# Designing a binder for a site-specific integrase from Streptosporangiaceae

Target, site-specific integrase: MAARRGGASVPRGRCIALIPYYAGARISEVVRLDTDDVQLSARKGRLRLYGKCGKFREVDIHPQLRAELQLWLDEHPNWPNADGNRALFLAVELP
Starting binder, 63 residues: MTEDERKFVRMVKAVAEQLKDYPTSPEKRERYEELMKKLREEGSVEAAQEMLAFLVEIMLAQQ

Here is the predicted structure of the unmutated complex.
Amino acid sequence: MAARRGGASVPRGRCIALIPYYAGARISEVVRLDTDDVQLSARKGRLRLYGKCGKFREVDIHPQLRAELQLWLDEHPNWPNADGNRALFLAVELP
Amino acid sequence: MTEDERKFVRMVKAVAEQLKDYPTSPEKRERYEELMKKLREEGSVEAAQEMLAFLVEIMLAQQ
Repeated sequence: MAARRGGASVPRGRCIALIPYYAGARISEVVRLDTDDVQLSARKGRLRLYGKCGKFREVDIHPQLRAELQLWLDEHPNWPNADGNRALFLAVELP
Repeated sequence: MTEDERKFVRMVKAVAEQLKDYPTSPEKRERYEELMKKLREEGSVEAAQEMLAFLVEIMLAQQ
């Protein structure tokens, strides 16, 4: 039986939806995000997006997205397959 | 499709399932089912992007 946290994390889904919207991220940039590409402080955040040819850009994180990223990052260590996995959006198993 | 695109489509399918209770009106529920059917049947980046845009619309309207 899948862990309840693994199947019930709404912040994860909201982050996946909001990053393209607020940060203008490409599909490849979203799927390749690592946890260390997200830098959150008390009221601000920066997101690092890797493009082609080893180039990257940093964007300021919209406050709504920052709040969701904080919630998701708080749950990330408890997610199935979190150990040794640097991916921001850890995989889920679809039924 | 590229591997990144396949991962994205899988992510969006999962997101849509996790947020399936977000549509609260009959019109929004019908639109959700149309988009989910398209996503499941086509499995395309376009279908995934349409679903995400719809979910963002719902999230912003609930503020």

Every structure and every verdict on binding on this page is computed from a modeled interface; none of it is measured.

## Helix 3, its tail, and helix 2

The first trial makes two substitutions in the starting design: Q49N on the binder's helix 3 and Q63I in the loop at its C-terminal end. Binding to the target under Q49N and Q63I is predicted to be severely impaired, so the starting design remains the template. In that design Q49 only grazes the target's I27, and Q63 only grazes the target's Q64. With both changes in place the model no longer settles on a placement it trusts, so the new contacts cannot be read. One possible reason is that isoleucine, being greasy, is a poor neighbor for the polar Q64, but the trial does not separate the two changes.

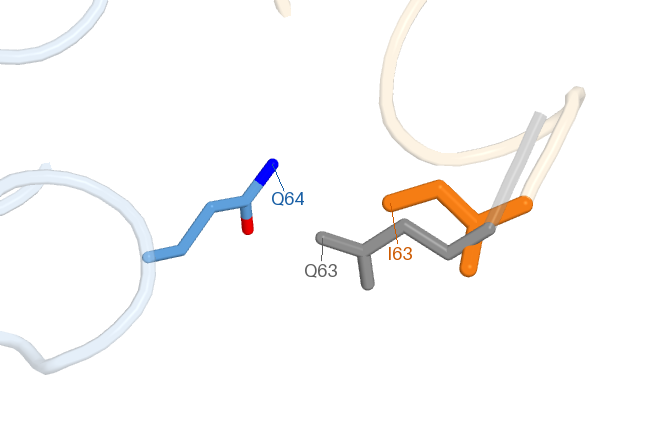
Close-up of Q63I near the target's Q64, with the old side chain in gray, the new one in orange and the target in blue. Each close-up shows one of several predicted models, with close polar atoms joined by dashes; some don't hold up in repeat predictions, and the text doesn't count them.

The next trial pairs T2S, in the loop before helix 1, with Q62N, at the end of helix 3. In the T2S and Q62N variant, the predicted bond with the target is stronger than in the template. Both substitutions are carried forward. Neither position has a lasting contact with the target before or after the change, so the contacts do not explain the gain. Both swaps replace one small or medium polar side chain with another, slightly shorter or less bulky one, and nothing at the interface is disturbed.

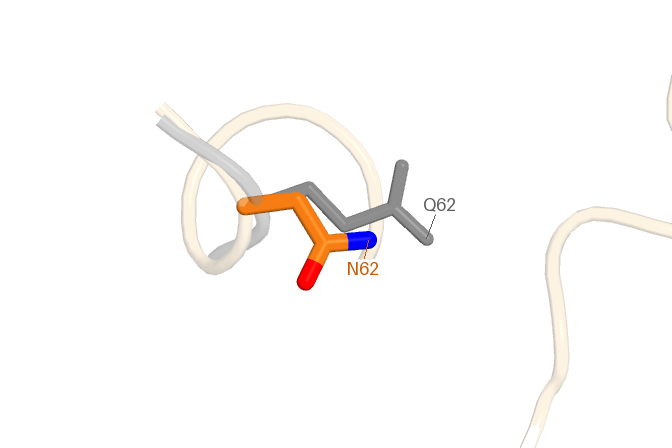
Close-up of Q62N, where no target residue is close enough to be drawn.

Another trial combines Y32F, on helix 2, with Q49F, on helix 3. If Y32F and Q49F are made together, the binder is expected to bind the target much worse, and the template stays as it was. Residue 32 reaches no target residue with either side chain. At 49 the contact actually grows: Q49 only brushes the target's I27, whereas F49 rests firmly against it. That looks favorable on paper, since both side chains are hydrophobic, so the listed contacts do not account for the loss. A large aromatic ring may simply be too bulky for this spot, though the pairing leaves that open.

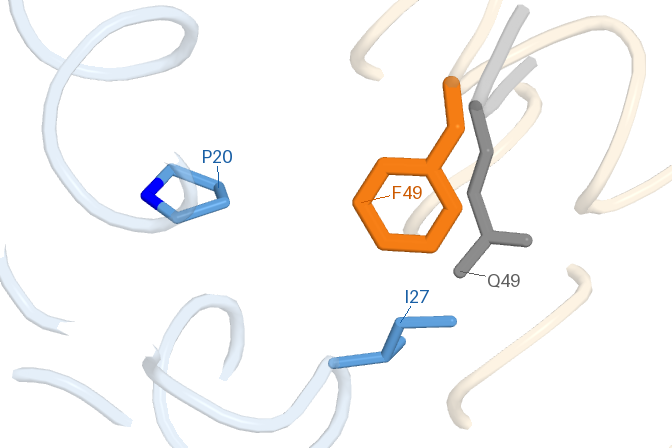
Close-up of Q49F with the target's P20 and I27.

M36R follows, a single substitution on helix 2. M36R, when placed in the template, is predicted to shift binding to the target favorably, and it is carried forward. The binder's residue 36 has no lasting contact with the target as methionine or as arginine. The change swaps a greasy side chain for a positively charged one, but the contacts do not show why that helps.

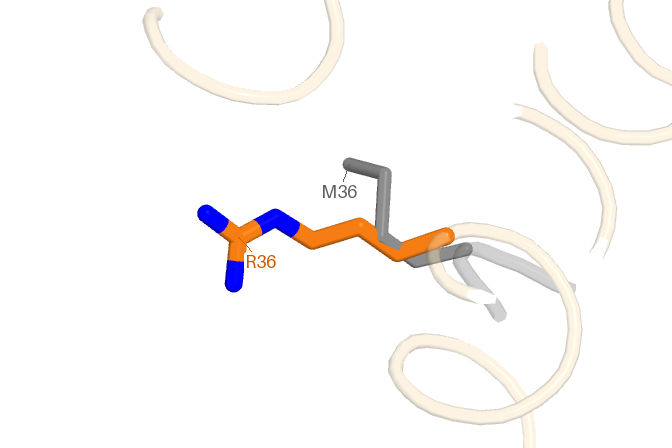
Close-up of M36R, where no target residue is close enough to be drawn.

## The start of helix 1 and its partners on helix 3

This trial takes two lysines on helix 1 and makes both methionine: K7M and K13M. Binding to the target under K7M and K13M is predicted to be impaired, and the template is kept. The binder's K7 lies against the target's V31 and its K13 against the target's L94, and both methionines hold those same contacts. Elsewhere, the binder's Q18 lets go of the target's S9. Since the greasy contacts survive, the likelier cost is the loss of positive charge, though the trial cannot say at which position.

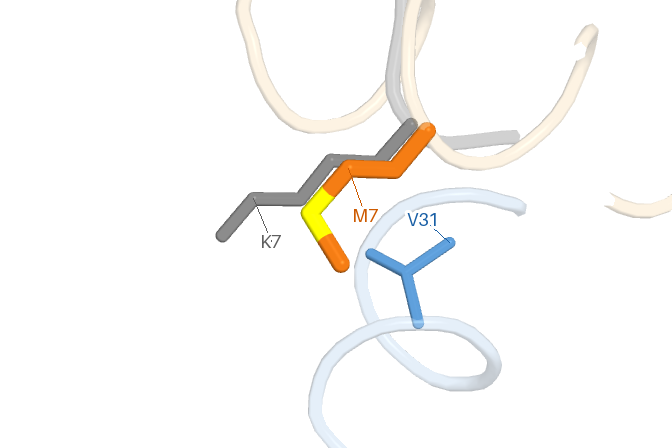
Close-up of K7M beside the target's V31.

D4S, in the first turn of helix 1, is tried with V45K on helix 3. In the D4S and V45K variant, the predicted bond with the target is far weaker than in the template, which stays unchanged. The binder's D4 sits against the target's S28 and V31 and forms a salt bridge with the target's R32; S4 merely grazes S28. V45 rests against the target's I27, while K45 finds no lasting contact. F8 on the binder also loses its hold on V31. Serine has no charge to offer R32, and lysine is a poor match for a greasy isoleucine, so either change could plausibly do harm.

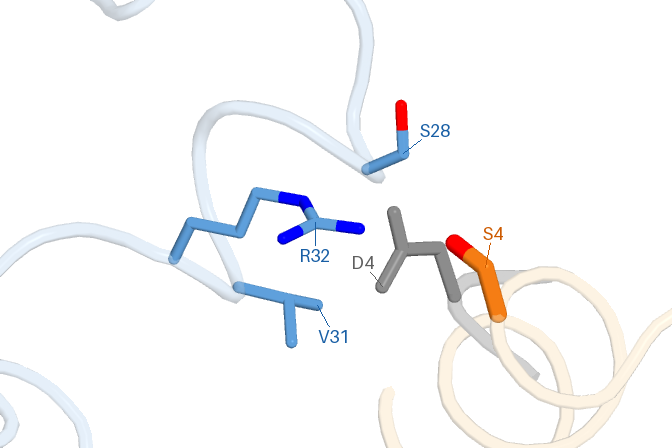
Close-up of D4S with the target's S28, V31 and R32.

The same aspartate changes again in the next trial, as D4W, together with V15I in the middle of helix 1. If D4W and V15I are made, the binder is predicted to bind the target much worse, and the template holds. D4 contributes the contacts with S28 and V31 and the salt bridge to R32, while V15 lies against the target's G13 and I16. The model finds no dependable placement for the variant, so what W4 and I15 do is unknown. Tryptophan is bulky and uncharged, so it probably cannot replace aspartate opposite R32.

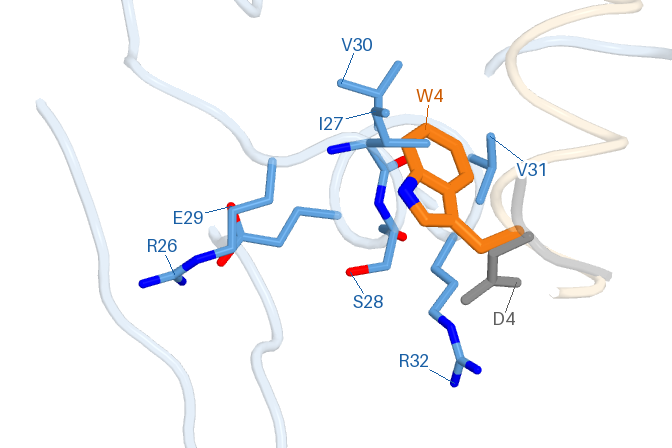
Close-up of D4W, laid onto the earlier design's pose, around the target's I27, S28, V31 and R32.

Two hydrophobic residues of helix 1 change next: F8L near its start and L19F near its end. F8L and L19F, when placed in the template, are expected to shift binding to the target strongly in the unfavorable direction, so neither is kept. L8 still covers the target's I27 and V31, just as F8 does. L19 leans on the target's V10, but F19 moves to G13 instead. Around them, the binder's Q49 and L52 pick up I27, while D4 loses S28 and V31 and Q18 loses S9. The larger ring at 19 may shift how helix 1 sits, although the trial does not isolate it.

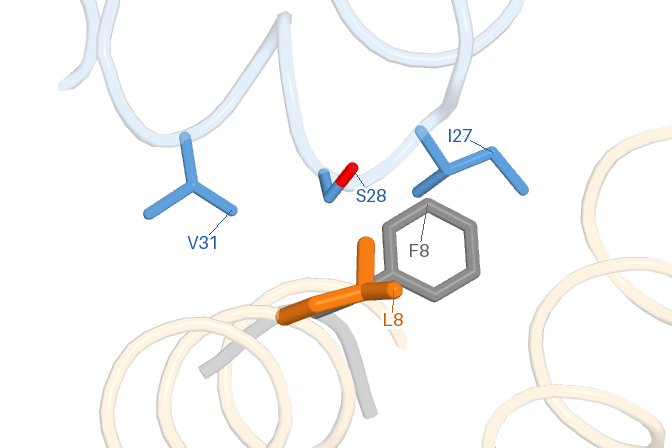
Close-up of F8L with the target's I27, S28 and V31.

D4P and K13E come together in the following trial, both on helix 1. Binding to the target under D4P and K13E is predicted to be impaired, and the template does not change. P4 keeps the contact with the target's S28 but loses V31 and the salt bridge to R32. At the other position, K13 lies against the target's L94, which E13 only skims. Both changes remove a charge that the template carries, and the lost pairing with R32 is the clearest visible cost.

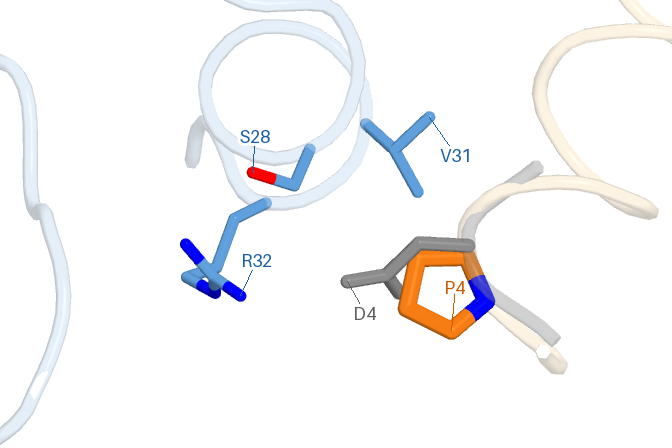
Close-up of D4P with the target's S28, V31 and R32.

F8L returns in the next trial, now with L60E near the end of helix 3. In the F8L and L60E variant, the predicted bond with the target is much weaker than in the template, which is retained. L8 again keeps the target's I27 and V31. L60 rests against the target's Y21, whereas E60 only brushes Y21 and Y22. The binder's D4 also loses S28, and its V45 loses I27. A charged glutamate is probably a poor substitute for leucine against the tyrosine's ring, but the share owed to F8L remains unclear.

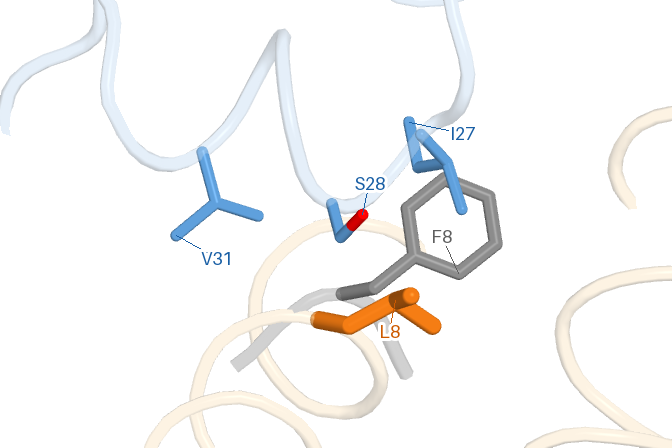
Close-up of F8L with the target's I27, S28 and V31.

## Helix 2 and the outer side of helix 3

This trial brings back Y32F on helix 2 and joins it to A61E on helix 3. If Y32F and A61E are made, the binder is predicted to bind the target better, and both are carried forward. Neither position has a lasting contact with the target before or after. The visible change is at a distance: the binder's Q18 gives up S9 and gains a hydrogen bond and close contact with the target's R12. That new bond may contribute, though the contacts do not show how the substitutions bring it about. Y32F also appears in the losing pair with Q49F, so it is not harmful in every setting.

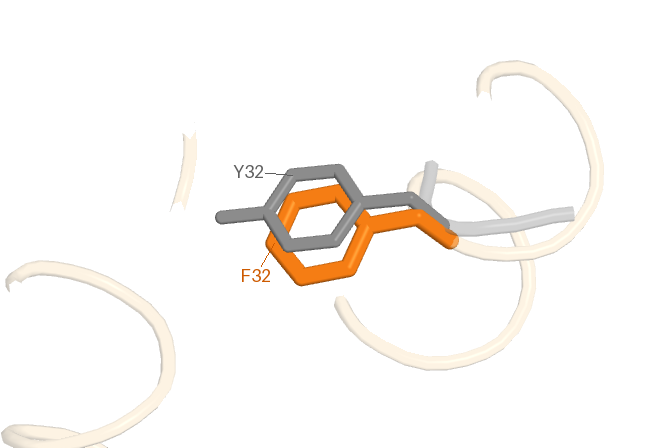
Close-up of Y32F, where no target residue is close enough to be drawn.

## Helix 1 from its middle to the loop that follows

M11F, at the middle of helix 1, is paired with Y22F in the loop after it. M11F and Y22F, when placed in the template, are predicted to shift binding to the target sharply for the worse, so the template stands. M11 nestles against the target's I16, V31 and F89, and Y22 sits against the target's A8. The variant yields no placement the model trusts, so the new contacts are unknown. Methionine is flexible and phenylalanine is rigid, which may matter among those hydrophobic neighbors, but the pair is not resolved.

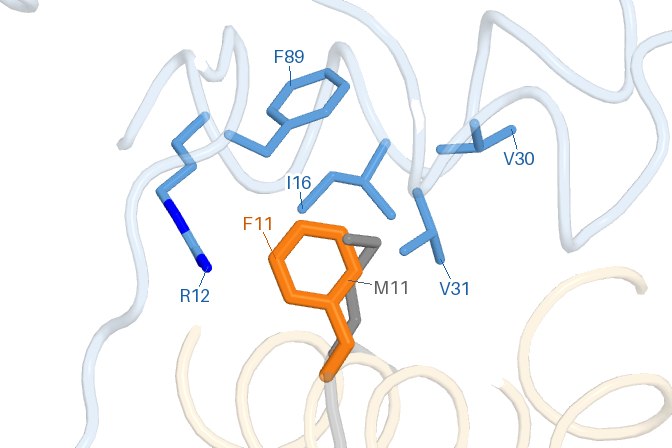
Close-up of M11F with the target's I16, V31 and F89.

L19Q is a single substitution near the end of helix 1. Binding to the target under L19Q is predicted to be impaired, and L19 stays. L19 only grazes the target's G7, A8, V10, G13 and R14. Q19 does more on paper: it hydrogen-bonds to the backbone of A8 and to S9, and rests against A8. The binder's L52 and V56 also gain I16 and L18. In exchange, E17 loses the target's P95, and Q18 loses both its hydrogen bond and its contact with R12. The new polar bonds probably do not repay those losses.

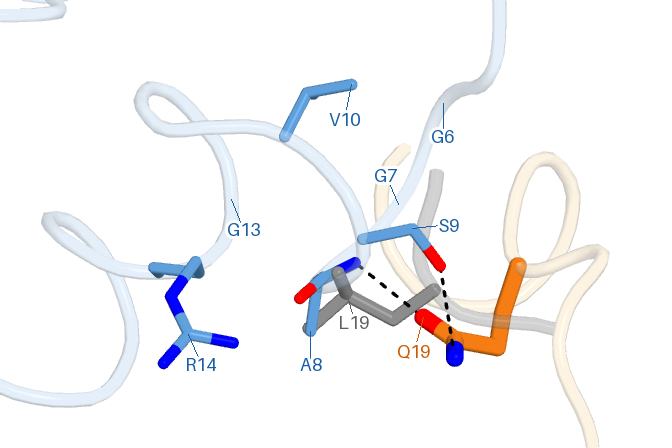
Close-up of L19Q with the target's A8, S9, V10 and G13.

A14L and Q18F, both on helix 1, make up the next trial. In the A14L and Q18F variant, the predicted bond with the target is far weaker than in the template, which is kept. A14 only skims the target's R12, V92 and L94, and L14 holds none of them steadily. Q18 does much more: its backbone bonds to that of A8, its side chain hydrogen-bonds to R12 and to the backbone of G13, and it lies against V10 and R12. F18 keeps only a contact with S9. L19 gains V10, but K13 loses L94 and E17 loses P95. Phenylalanine's side chain cannot hydrogen-bond as glutamine's does, which probably accounts for part of the loss.

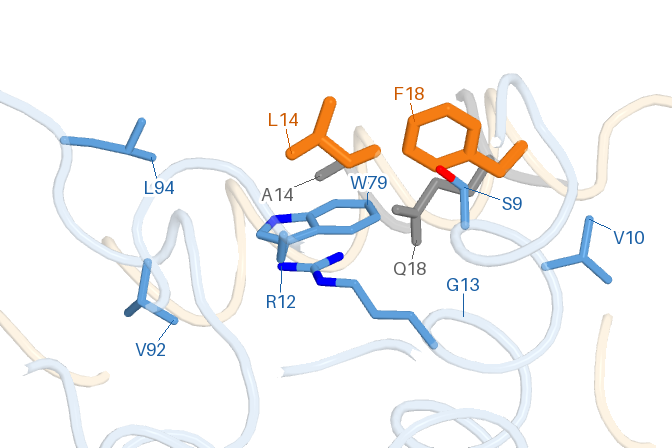
Close-up of Q18F and A14L with the target's S9, V10, R12, G13 and L94.

K13Y then tests position 13 of helix 1 alone. If K13Y is made, the binder is expected to bind the target worse, and K13 remains. Y13 still lies against the target's L94, as K13 does. Elsewhere the binder's Q18 gains S9, L19 gains V10 and V56 gains L18, but Q18 loses its hydrogen bond and contact with R12. Methionine, glutamate and tyrosine all lack lysine's positive charge, and every variant carrying one of them at 13 is predicted to be worse, so the charge probably matters.

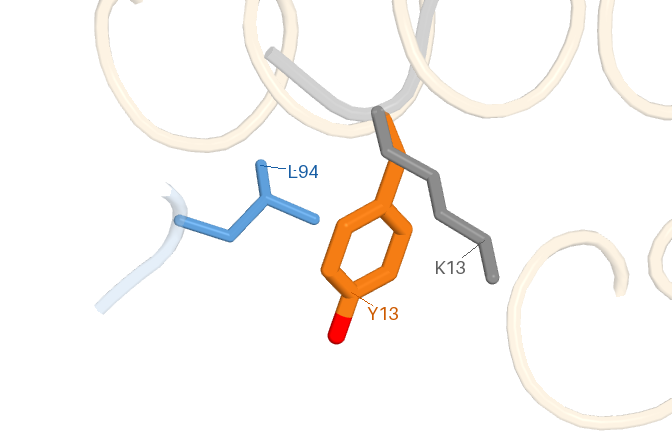
Close-up of K13Y beside the target's L94.

E5R, near the start of helix 1, is combined with L60I on helix 3. E5R and L60I, when placed in the template, are predicted to shift binding to the target heavily in the unfavorable direction, so neither is adopted. E5 only brushes the target's I27, and R5 has no lasting contact. I60 rests against Y21 just as L60 does, and L19 gains V10. These contacts do not explain so large a loss. Reversing the charge at position 5 may be involved, but that is a guess.

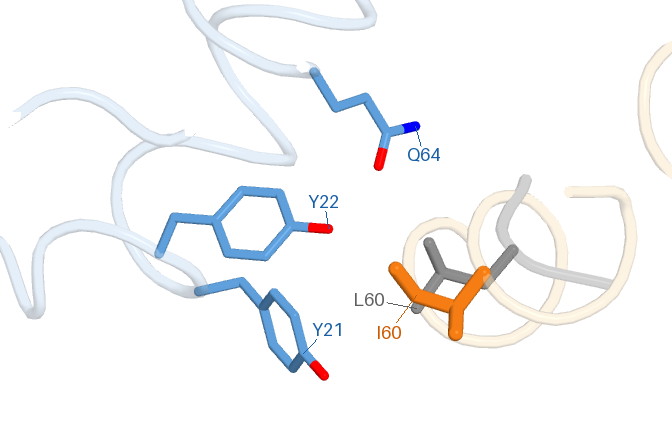
Close-up of L60I with the target's Y21, Y22 and Q64.

D21L changes one residue in the loop after helix 1. Binding to the target under D21L is predicted to be impaired, and D21 stays. D21 only grazes the target's A8, and L21 holds nothing steadily. Nearby, the binder's A14 gains L94, Q18 gains V92 and L19 gains V10, while K13 loses L94, E17 loses P95 and Q18 loses its hydrogen bond to R12. The added greasy contacts probably do not make up for the lost polar one.

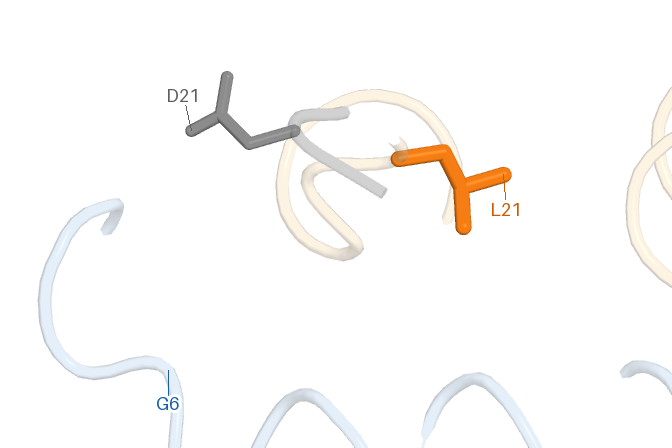
Close-up of D21L beside the target's G6.

## The final design

The best design overall is the template that carries T2S, Y32F, M36R, A61E and Q62N, and it is predicted to bind far better than the starting design: MSEDERKFVRMVKAVAEQLKDYPTSPEKRERFEELRKKLREEGSVEAAQEMLAFLVEIMLENQ

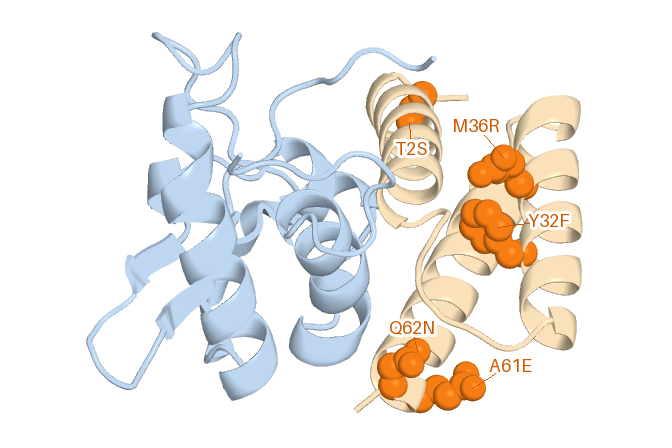
The whole final complex, with the target in pale blue, the binder in pale orange and the side chains that differ from the start as orange spheres.

## What this target wants from a binder

The predictions favor a helix 1 that offers a mix of charged, polar and greasy side chains. Position 4 wants a negative charge to pair with the target's R32: serine, tryptophan and proline all accompany losses there, though never alone. Position 13 wants lysine, which covers L94 and carries a positive charge. Position 18 wants glutamine, whose side chain can bond to R12 and to the backbone of G13; the bond to R12 appears with one improvement and disappears in several weaker variants.

Greasy residues suit the rest of the surface. M11 fills the space by I16, V31 and F89, while L52, V56, M59 and L60 cover A17, L18 and Y21. Leucine is the safest choice at 60, since glutamate and isoleucine both appear in much weaker pairs. Leucine also looks best at 19, where glutamine alone costs binding. F8 is best left in place, although leucine there keeps the same contacts and is never tested alone.

The predictions advise against judging a substitution by its new contacts alone, because Q49F and L19Q both gain some and still fare worse. They also advise against removing charge at the edge of the interface, as D21L does. The improvements all come from positions that do not touch the target, and only M36R earns its gain alone.